Editing a nanobody against a bacterial malate dehydrogenase

The target was a bacterial sequence annotated as malate dehydrogenase, possibly a single domain of it: MAKKKQKSVELKNQNITFSLENRDFEVIRFYPSKMTLDVMIFEDNIKQGIQEFPFAHLPRNIKKLVNPN

The starting binder was a nanobody of 122 residues: QWQLVESGGGLVQAGGSLRLSCTASGFTVSSYVVGWYRQTAGNEREWVAFIDIDGDTYYADSVKGRFTISRDNAKNTVYLQMNSLKPEDTAVYYCATPVRRGSLSFRFEIYWGQGTPVTVSS

Co-folded model of the target and the binder:
Amino acid sequence: MAKKKQKSVELKNQNITFSLENRDFEVIRFYPSKMTLDVMIFEDNIKQGIQEFPFAHLPRNIKKLVNPN
Amino acid sequence: QWQLVESGGGLVQAGGSLRLSCTASGFTVSSYVVGWYRQTAGNEREWVAFIDIDGDTYYADSVKGRFTISRDNAKNTVYLQMNSLKPEDTAVYYCATPVRRGSLSFRFEIYWGQGTPVTVSS
Repeated sequence: MAKKKQKSVELKNQNITFSLENRDFEVIRFYPSKMTLDVMIFEDNIKQGIQEFPFAHLPRNIKKLVNPN
Repeated sequence: QWQLVESGGGLVQAGGSLRLSCTASGFTVSSYVVGWYRQTAGNEREWVAFIDIDGDTYYADSVKGRFTISRDNAKNTVYLQMNSLKPEDTAVYYCATPVRRGSLSFRFEIYWGQGTPVTVSS
């Protein structure tokens, strides 16, 4: 049985970034079916890797950029 | 001990309405994002709606305009008003809140309720 493909929204080229607790984040893509994102984490300008991040925990202004409605 | 308890599910004819409730204990619903997910047999849970701490509401495209999420802080309860129900809305509906693990971690866990089944007959 074919696996159902999860819809994603590619956002890397939108240059959506934010900072939390002395780390910087770049939004890579958004998964509306799970309401999660892939984000790249930076610490002291060094890439730390891609991590799953809940949409709900984004800063308010970033939520509007990722999902304008 | 954190707990989420859903209620309000049942059997309804297409075009009908149901209101689901999610009552929290152990935490204050206004201090966390609370949302609804649903699951059909053989599929992963899919997001339906959530309300964030600022009171902003978000909906999946498949339910936009038909479902309304709201919060009653005095009752520590989040509601999902489901109107114009369709057979494809048939699922087990779960209340959930994603919570960060620790102050230094950006990892999260999702606290789930037990689910409330909704059946929409044609």

The site combined the target's strand residues, including Leu20, Arg23, Phe25, Met35, Phe53 and Pro54, with its helical residues Phe55, Ala56, His57, Arg60 and Lys63 and some nearby loops. It offered both hydrophobic surface and positive charge, and the nanobody met it mainly with two of its binding loops, CDR2 and CDR3.

All structures and binding effects described here were inferred by computation, and none was measured. Residues are numbered sequentially along each chain, without an antibody numbering scheme. Each variant was compared with its parent, the best design up to that point.

Carrying Phe106Glu in CDR3, the binder was predicted to bind worse than the parent. The phenylalanine had rested against the target's Leu20, Glu21, Arg23 and Phe25, with a hydrogen bond from its backbone to Gln51. The variant could not be placed reliably on the target, but a carboxylate probably made a poor substitute for a ring on this partly oily patch.

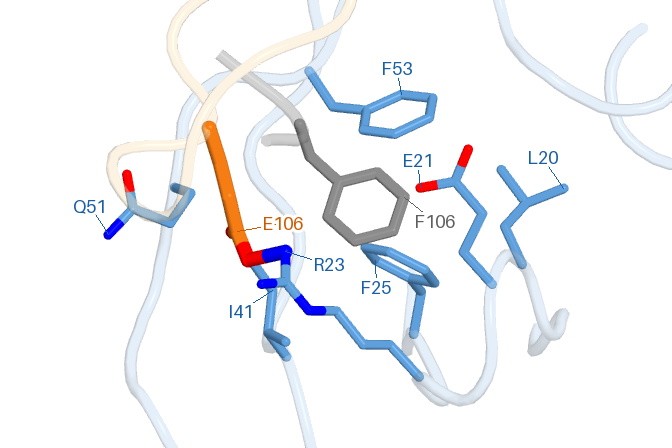
Phe106Glu, with the old side chain gray, the new one orange, and target residues including Leu20, Glu21, Arg23 and Phe25 blue. Dashes in these pictures mark polar contacts in a single prediction; the discussion ignores those that don't recur across predictions.

With Tyr58Asp in CDR2, the binder formed a weaker predicted interaction than the parent did. The tyrosine had lain against the target's Phe55, and no dependable binding geometry emerged with aspartate. A short, charged side chain presumably had too little nonpolar surface to offer that ring.

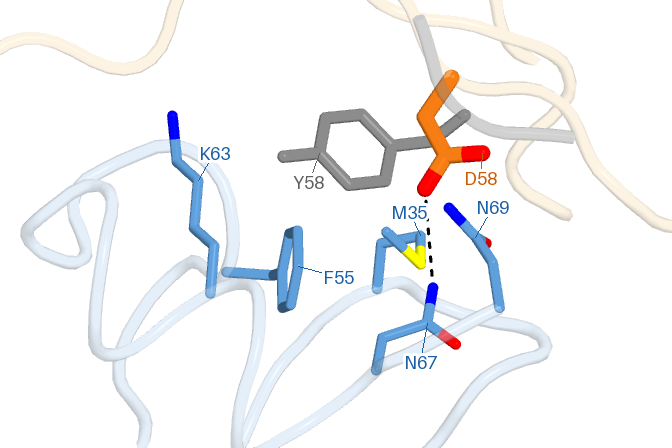
Tyr58Asp near the target's Met35, Phe55 and Lys63.

Val33Tyr, Tyr58Asp and Val99Phe, placed together in the parent, shifted predicted binding unfavorably. In the parent, Val33 of CDR1 met the target's Ala56, Tyr58 met its Phe55, and Val99 of CDR3 grazed its His57. The new complex was too uncertain to interpret. Since Tyr58Asp had already hurt alone, the result said little about the two added rings.

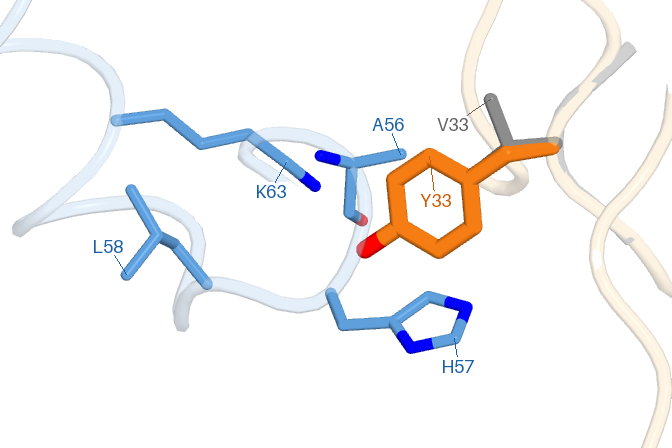
Val33Tyr near the target's Ala56 and His57, with the variant laid onto the parent's pose.

Against the target, the Ile110Tyr form was predicted to perform better than the parent. The isoleucine, in CDR3, had made no consistent contact, whereas tyrosine just reached the target's Thr36 and Pro54. The longer side chain may have extended the edge of the interface, though such light contact was only a partial explanation. This variant became the parent.

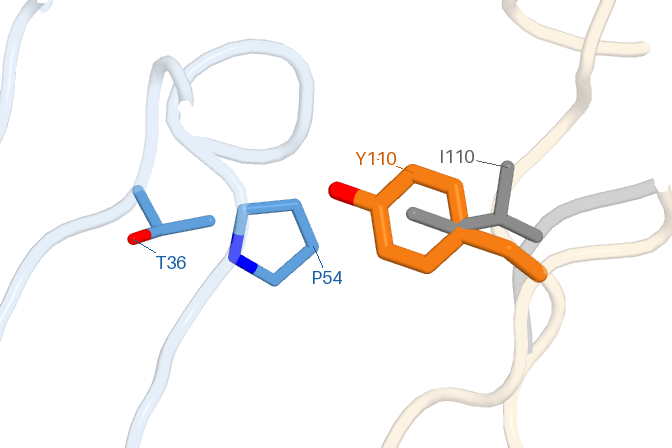
Ile110Tyr beside the target's Thr36 and Pro54.

Carrying Tyr58Lys, the binder was expected to bind better than the parent. Tyrosine had contacted the target's Phe55 and Lys63; lysine kept Phe55 and traded Lys63 for Met35 and Asn67. Elsewhere, the binder's Phe106 lost contact with target Phe53. Lysine's long hydrocarbon stem probably supplied the reach and nonpolar surface that aspartate had lacked here. The edit was kept.

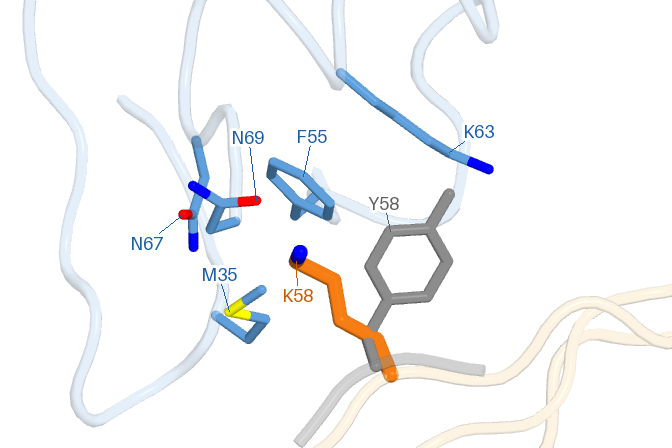
Tyr58Lys among the target's Met35, Phe55, Lys63 and Asn67.

With Phe108Leu in CDR3, the binder's modelled interaction was far weaker than the parent's. The ring had sat against the target's Phe53, Pro54 and His57, all ring-bearing residues themselves. No reliable arrangement emerged with leucine, suggesting that hydrophobicity alone was not enough.

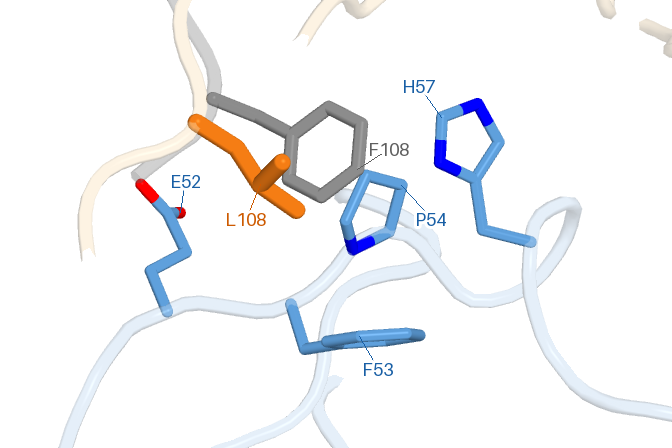
Phe108Leu beside the target's Phe53, Pro54 and His57.

Phe108Val, when placed in the parent, shifted computed binding sharply for the worse. Valine retained the target's Pro54 but missed Phe53 and His57, and the binder's Lys58 lost target Asn67. The binder's Pro98 and Arg100 gained hydrogen bonds to target His57, which apparently could not make up for the missing ring.

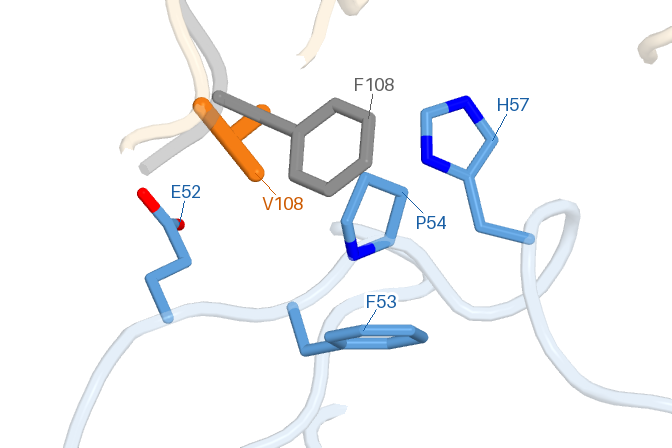
Phe108Val with the target's Glu52, Phe53, Pro54 and His57.

The Arg100Gln form performed far worse than the parent in the predictions. This CDR3 arginine had formed a salt bridge with the target's Glu21, which neutral glutamine only brushed. The binder's Lys58 also lost target Met35 and Asn67, and its Phe106 exchanged target Leu20 for Ile41. The salt bridge seemed to outweigh any repulsion from the target's nearby Arg23.

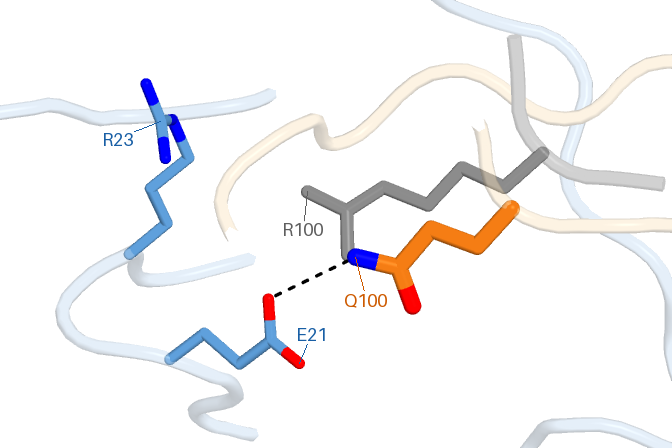
Arg100Gln near the target's Glu21 and Arg23.

Carrying Ile53Arg in CDR2, the binder was computed to bind better than the parent. Isoleucine had had no regular partner, while arginine made glancing contact with the target's His57. A long side chain with a polar tip may have suited that histidine, although the contact was too faint to settle the cause. The edit was carried forward.

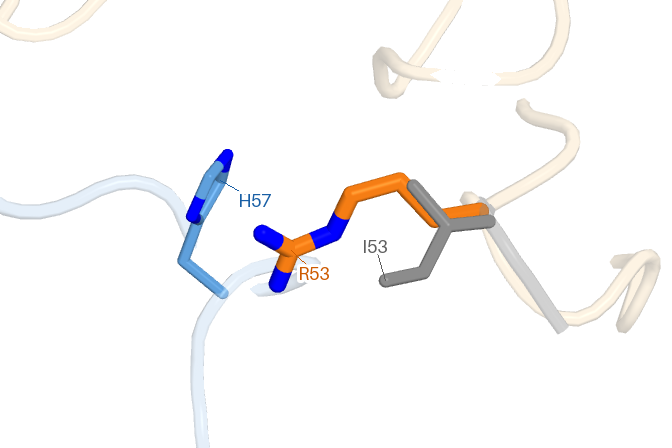
Ile53Arg beside the target's His57.

With Arg107Thr in CDR3, the binder formed a predicted interaction that roughly matched the parent's. Arginine had skimmed the target's Gln51, and now both the threonine and the backbone of binder Phe106 hydrogen-bonded to it. However, the binder's Lys64 lost a hydrogen bond to the backbone of target Asn69. The changes may have offset each other, and the parent stayed.

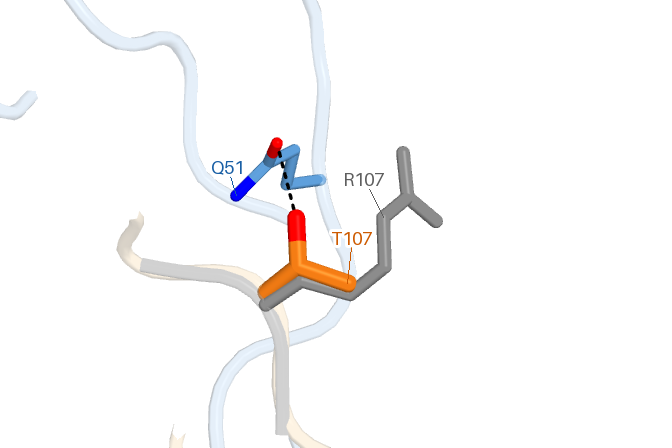
Arg107Thr beside the target's Gln51.

Phe108Met, introduced into the parent, caused a large unfavorable shift in predicted binding. It removed the ring that had met the target's Phe53, Pro54 and His57, and left no trustworthy model of the complex. Flexible methionine, like leucine and valine, seemed unable to replace a flat aromatic face.

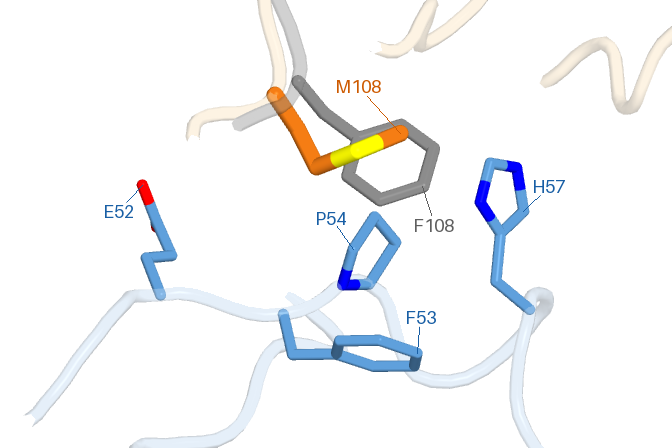
Phe108Met near the target's Phe53, Pro54 and His57.

Against the target, the Phe106Pro form was expected to perform far worse than the parent. Proline touched the target's Arg23 and Ile41 but gave up Leu20, Glu21 and Phe25. The binder's Lys58 and Lys64 also lost target Asn67 and Asn69, respectively. Proline covered less of the patch, and its constrained backbone may have strained the loop.

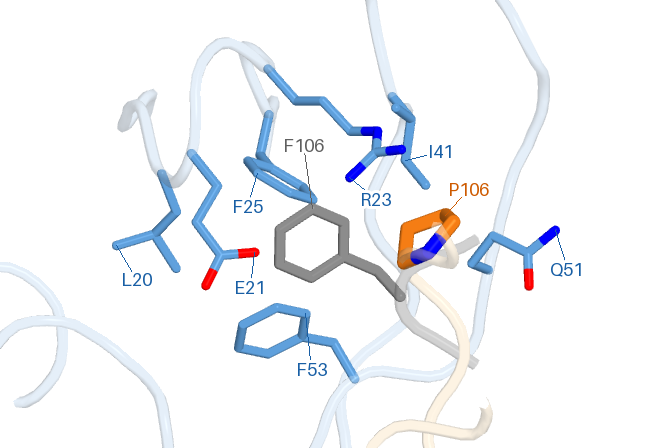
Phe106Pro with the target's Leu20, Arg23, Phe25 and Ile41.

Carrying Val33His, the binder was predicted to bind far worse than the parent. Valine had simply rested on the target's Ala56; histidine kept that contact, hydrogen-bonded to the alanine's backbone and reached His57. Although the binder's Phe106 also gained contacts, its Phe50 lost target Ala56, and its Lys58 lost target Met35 and Asn67. The bulkier residue may have pushed CDR2 out of place.

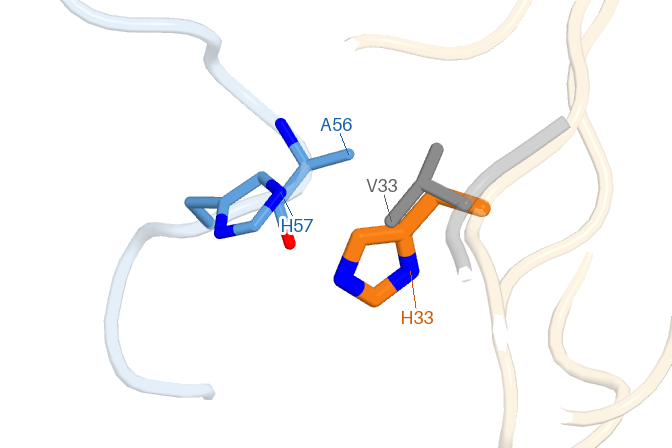
Val33His beside the target's Ala56 and His57.

With Arg100Tyr, Phe106His and Phe108Tyr, the binder's computed interaction was far weaker than the parent's. These edits removed the charge paired with the target's Glu21 and put more polar rings at the positions facing its Phe25 and Phe53. The variant found no convincing placement, and the damage could not be divided among the edits, though replacing Arg100 had been costly before.

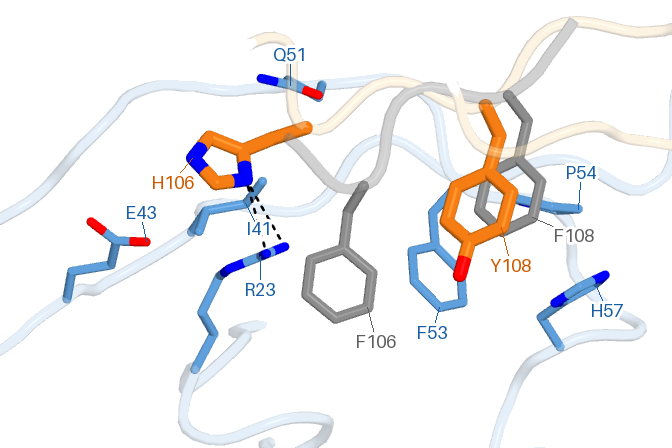
Phe106His and Phe108Tyr near the target's Arg23, Ile41, Phe53, Pro54 and His57.

Asp54Glu, Gly102Ser and Leu104Glu, placed together in the parent, shifted predicted binding favorably. In CDR2, Asp54 had formed a salt bridge with the target's Arg60, which glutamate only grazed. In CDR3, position 102 had no lasting contact before or after, and position 104 kept the hydrogen bond from its backbone to target Arg23. The binder's Lys64 lost its bond to target Asn69. These contacts did not explain the gain, though extra negative charge may have suited the basic target. All three edits were kept.

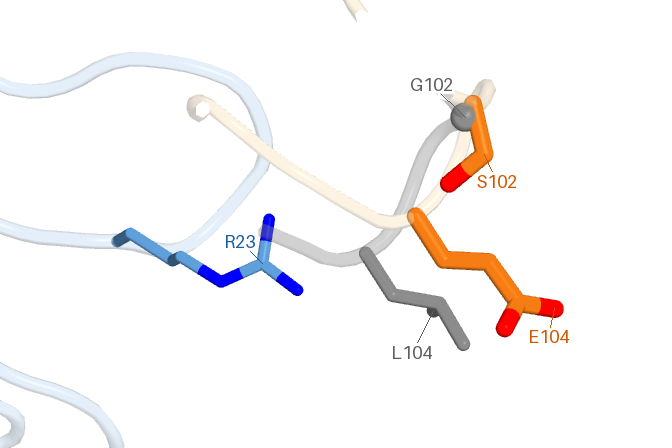
Leu104Glu and Gly102Ser with the target's Arg23.

The form with Glu54Asp, Pro98Asp and Phe106Leu was modelled as performing far worse than the parent. The binder's Asp54 regained the salt bridge to target Arg60, and Asp98 in CDR3 kept proline's contact with target Pro54 while adding hydrogen bonds to His57. Leucine reached the target's Ile41 and Gln51 but lost Leu20, Glu21 and Phe25, and the binder's Lys58 lost target Met35 and Asn67. Lost packing plausibly outweighed the polar gains, but no single edit could be blamed.

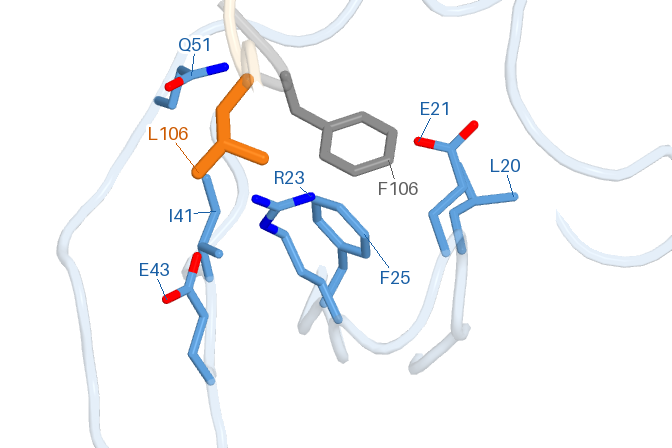
Phe106Leu among the target's Leu20, Arg23, Phe25 and Ile41.

Carrying Arg107Thr, now in the updated parent, the binder was expected to bind about as well as before. Arginine had lain against the target's Gln51, and threonine hydrogen-bonded to it instead. The binder's framework residue Glu44 also gained a hydrogen bond to target Gln6. Again the added bonds brought no clear benefit, and the edit was dropped.

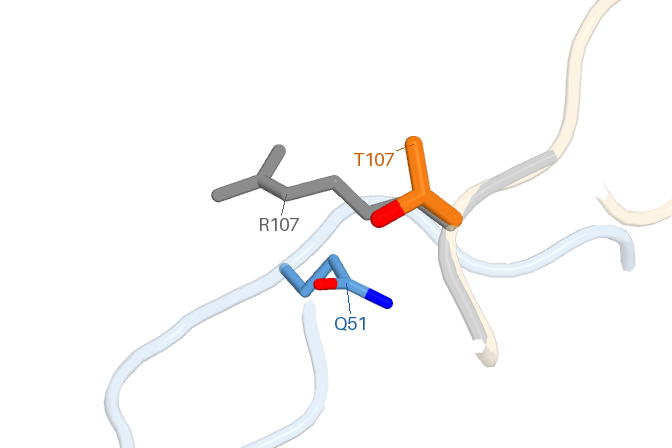
Arg107Thr with the target's Gln51.

With Glu109Asp in CDR3, the binder formed a modelled interaction about equal to the parent's. Neither residue engaged the target consistently, so shortening the side chain while preserving its charge probably changed little. The parent was retained.

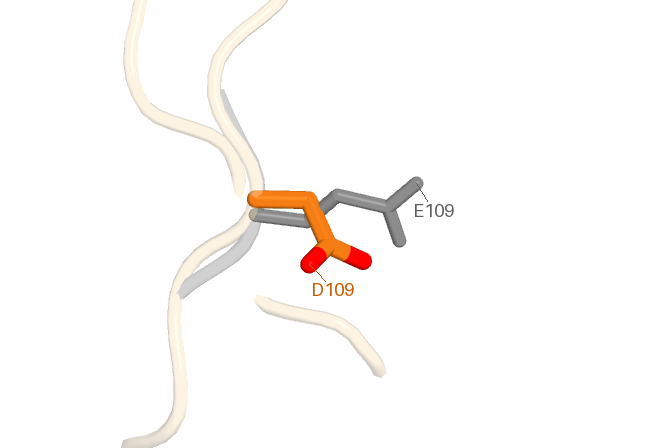
Glu109Asp, with no target residue close enough to draw.

Glu104Leu, when placed in the parent, left predicted binding about where it was. The hydrogen bond to the target's Arg23 came from the binder's backbone and survived, while the binder's Lys64 regained its bond to target Asn69. This reversal suggested that the charge at position 104 was not needed for the earlier three-edit gain. The parent kept its glutamate.

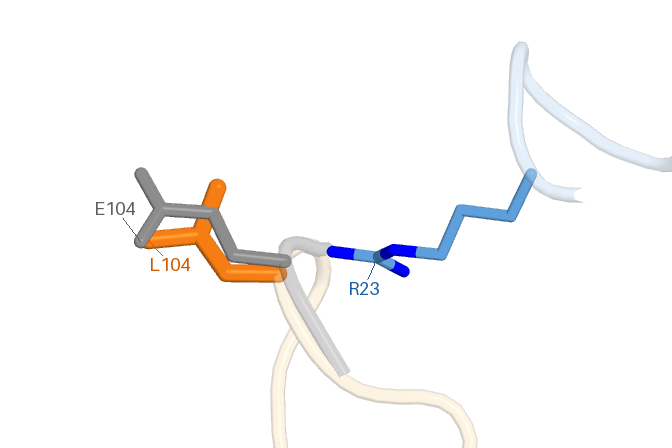
Glu104Leu beside the target's Arg23.

The best design overall carried Ile53Arg, Asp54Glu, Tyr58Lys, Gly102Ser, Leu104Glu and Ile110Tyr, and was predicted to bind far better than the starting nanobody. In its confidently modelled interface, the binder's Arg53 hydrogen-bonded to target His57, and its Lys58 to the backbone of target Asn69.

Its sequence was: QWQLVESGGGLVQAGGSLRLSCTASGFTVSSYVVGWYRQTAGNEREWVAFIDREGDTKYADSVKGRFTISRDNAKNTVYLQMNSLKPEDTAVYYCATPVRRSSESFRFEYYWGQGTPVTVSS

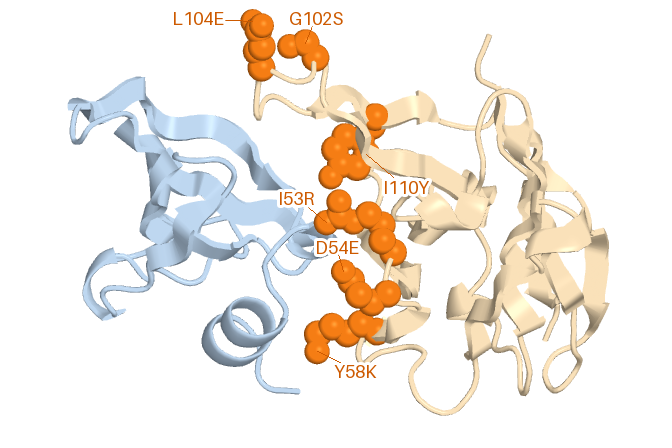
The whole final complex, with the target pale blue, the binder pale orange, and side chains that differ from the start as orange spheres.

For this target, the predictions favored a CDR3 with two phenylalanines and an arginine: Phe106 on the target's patch around Leu20 and Phe25, Phe108 against its Phe53, Pro54 and His57, and Arg100 paired with its Glu21. Every variant that replaced any of them fared worse. The binder's Trp47 and Phe50 around target Met35, and the salt bridges from its Asp52 and Asp56 to target Lys63 and Arg60, appeared in both the starting and final designs but were never tested.

Around that core, the predictions favored side chains with reach: lysine at binder position 58 along the target's Met35 and Phe55, arginine at 53 toward its His57, and tyrosine at 110 near its Thr36 and Pro54. Binder positions 104, 107 and 109 tolerated the swaps tried. The computed results argued against aspartate at 58, against a bulky ring in place of the binder's Val33, and against giving up established packing in exchange for extra hydrogen bonds.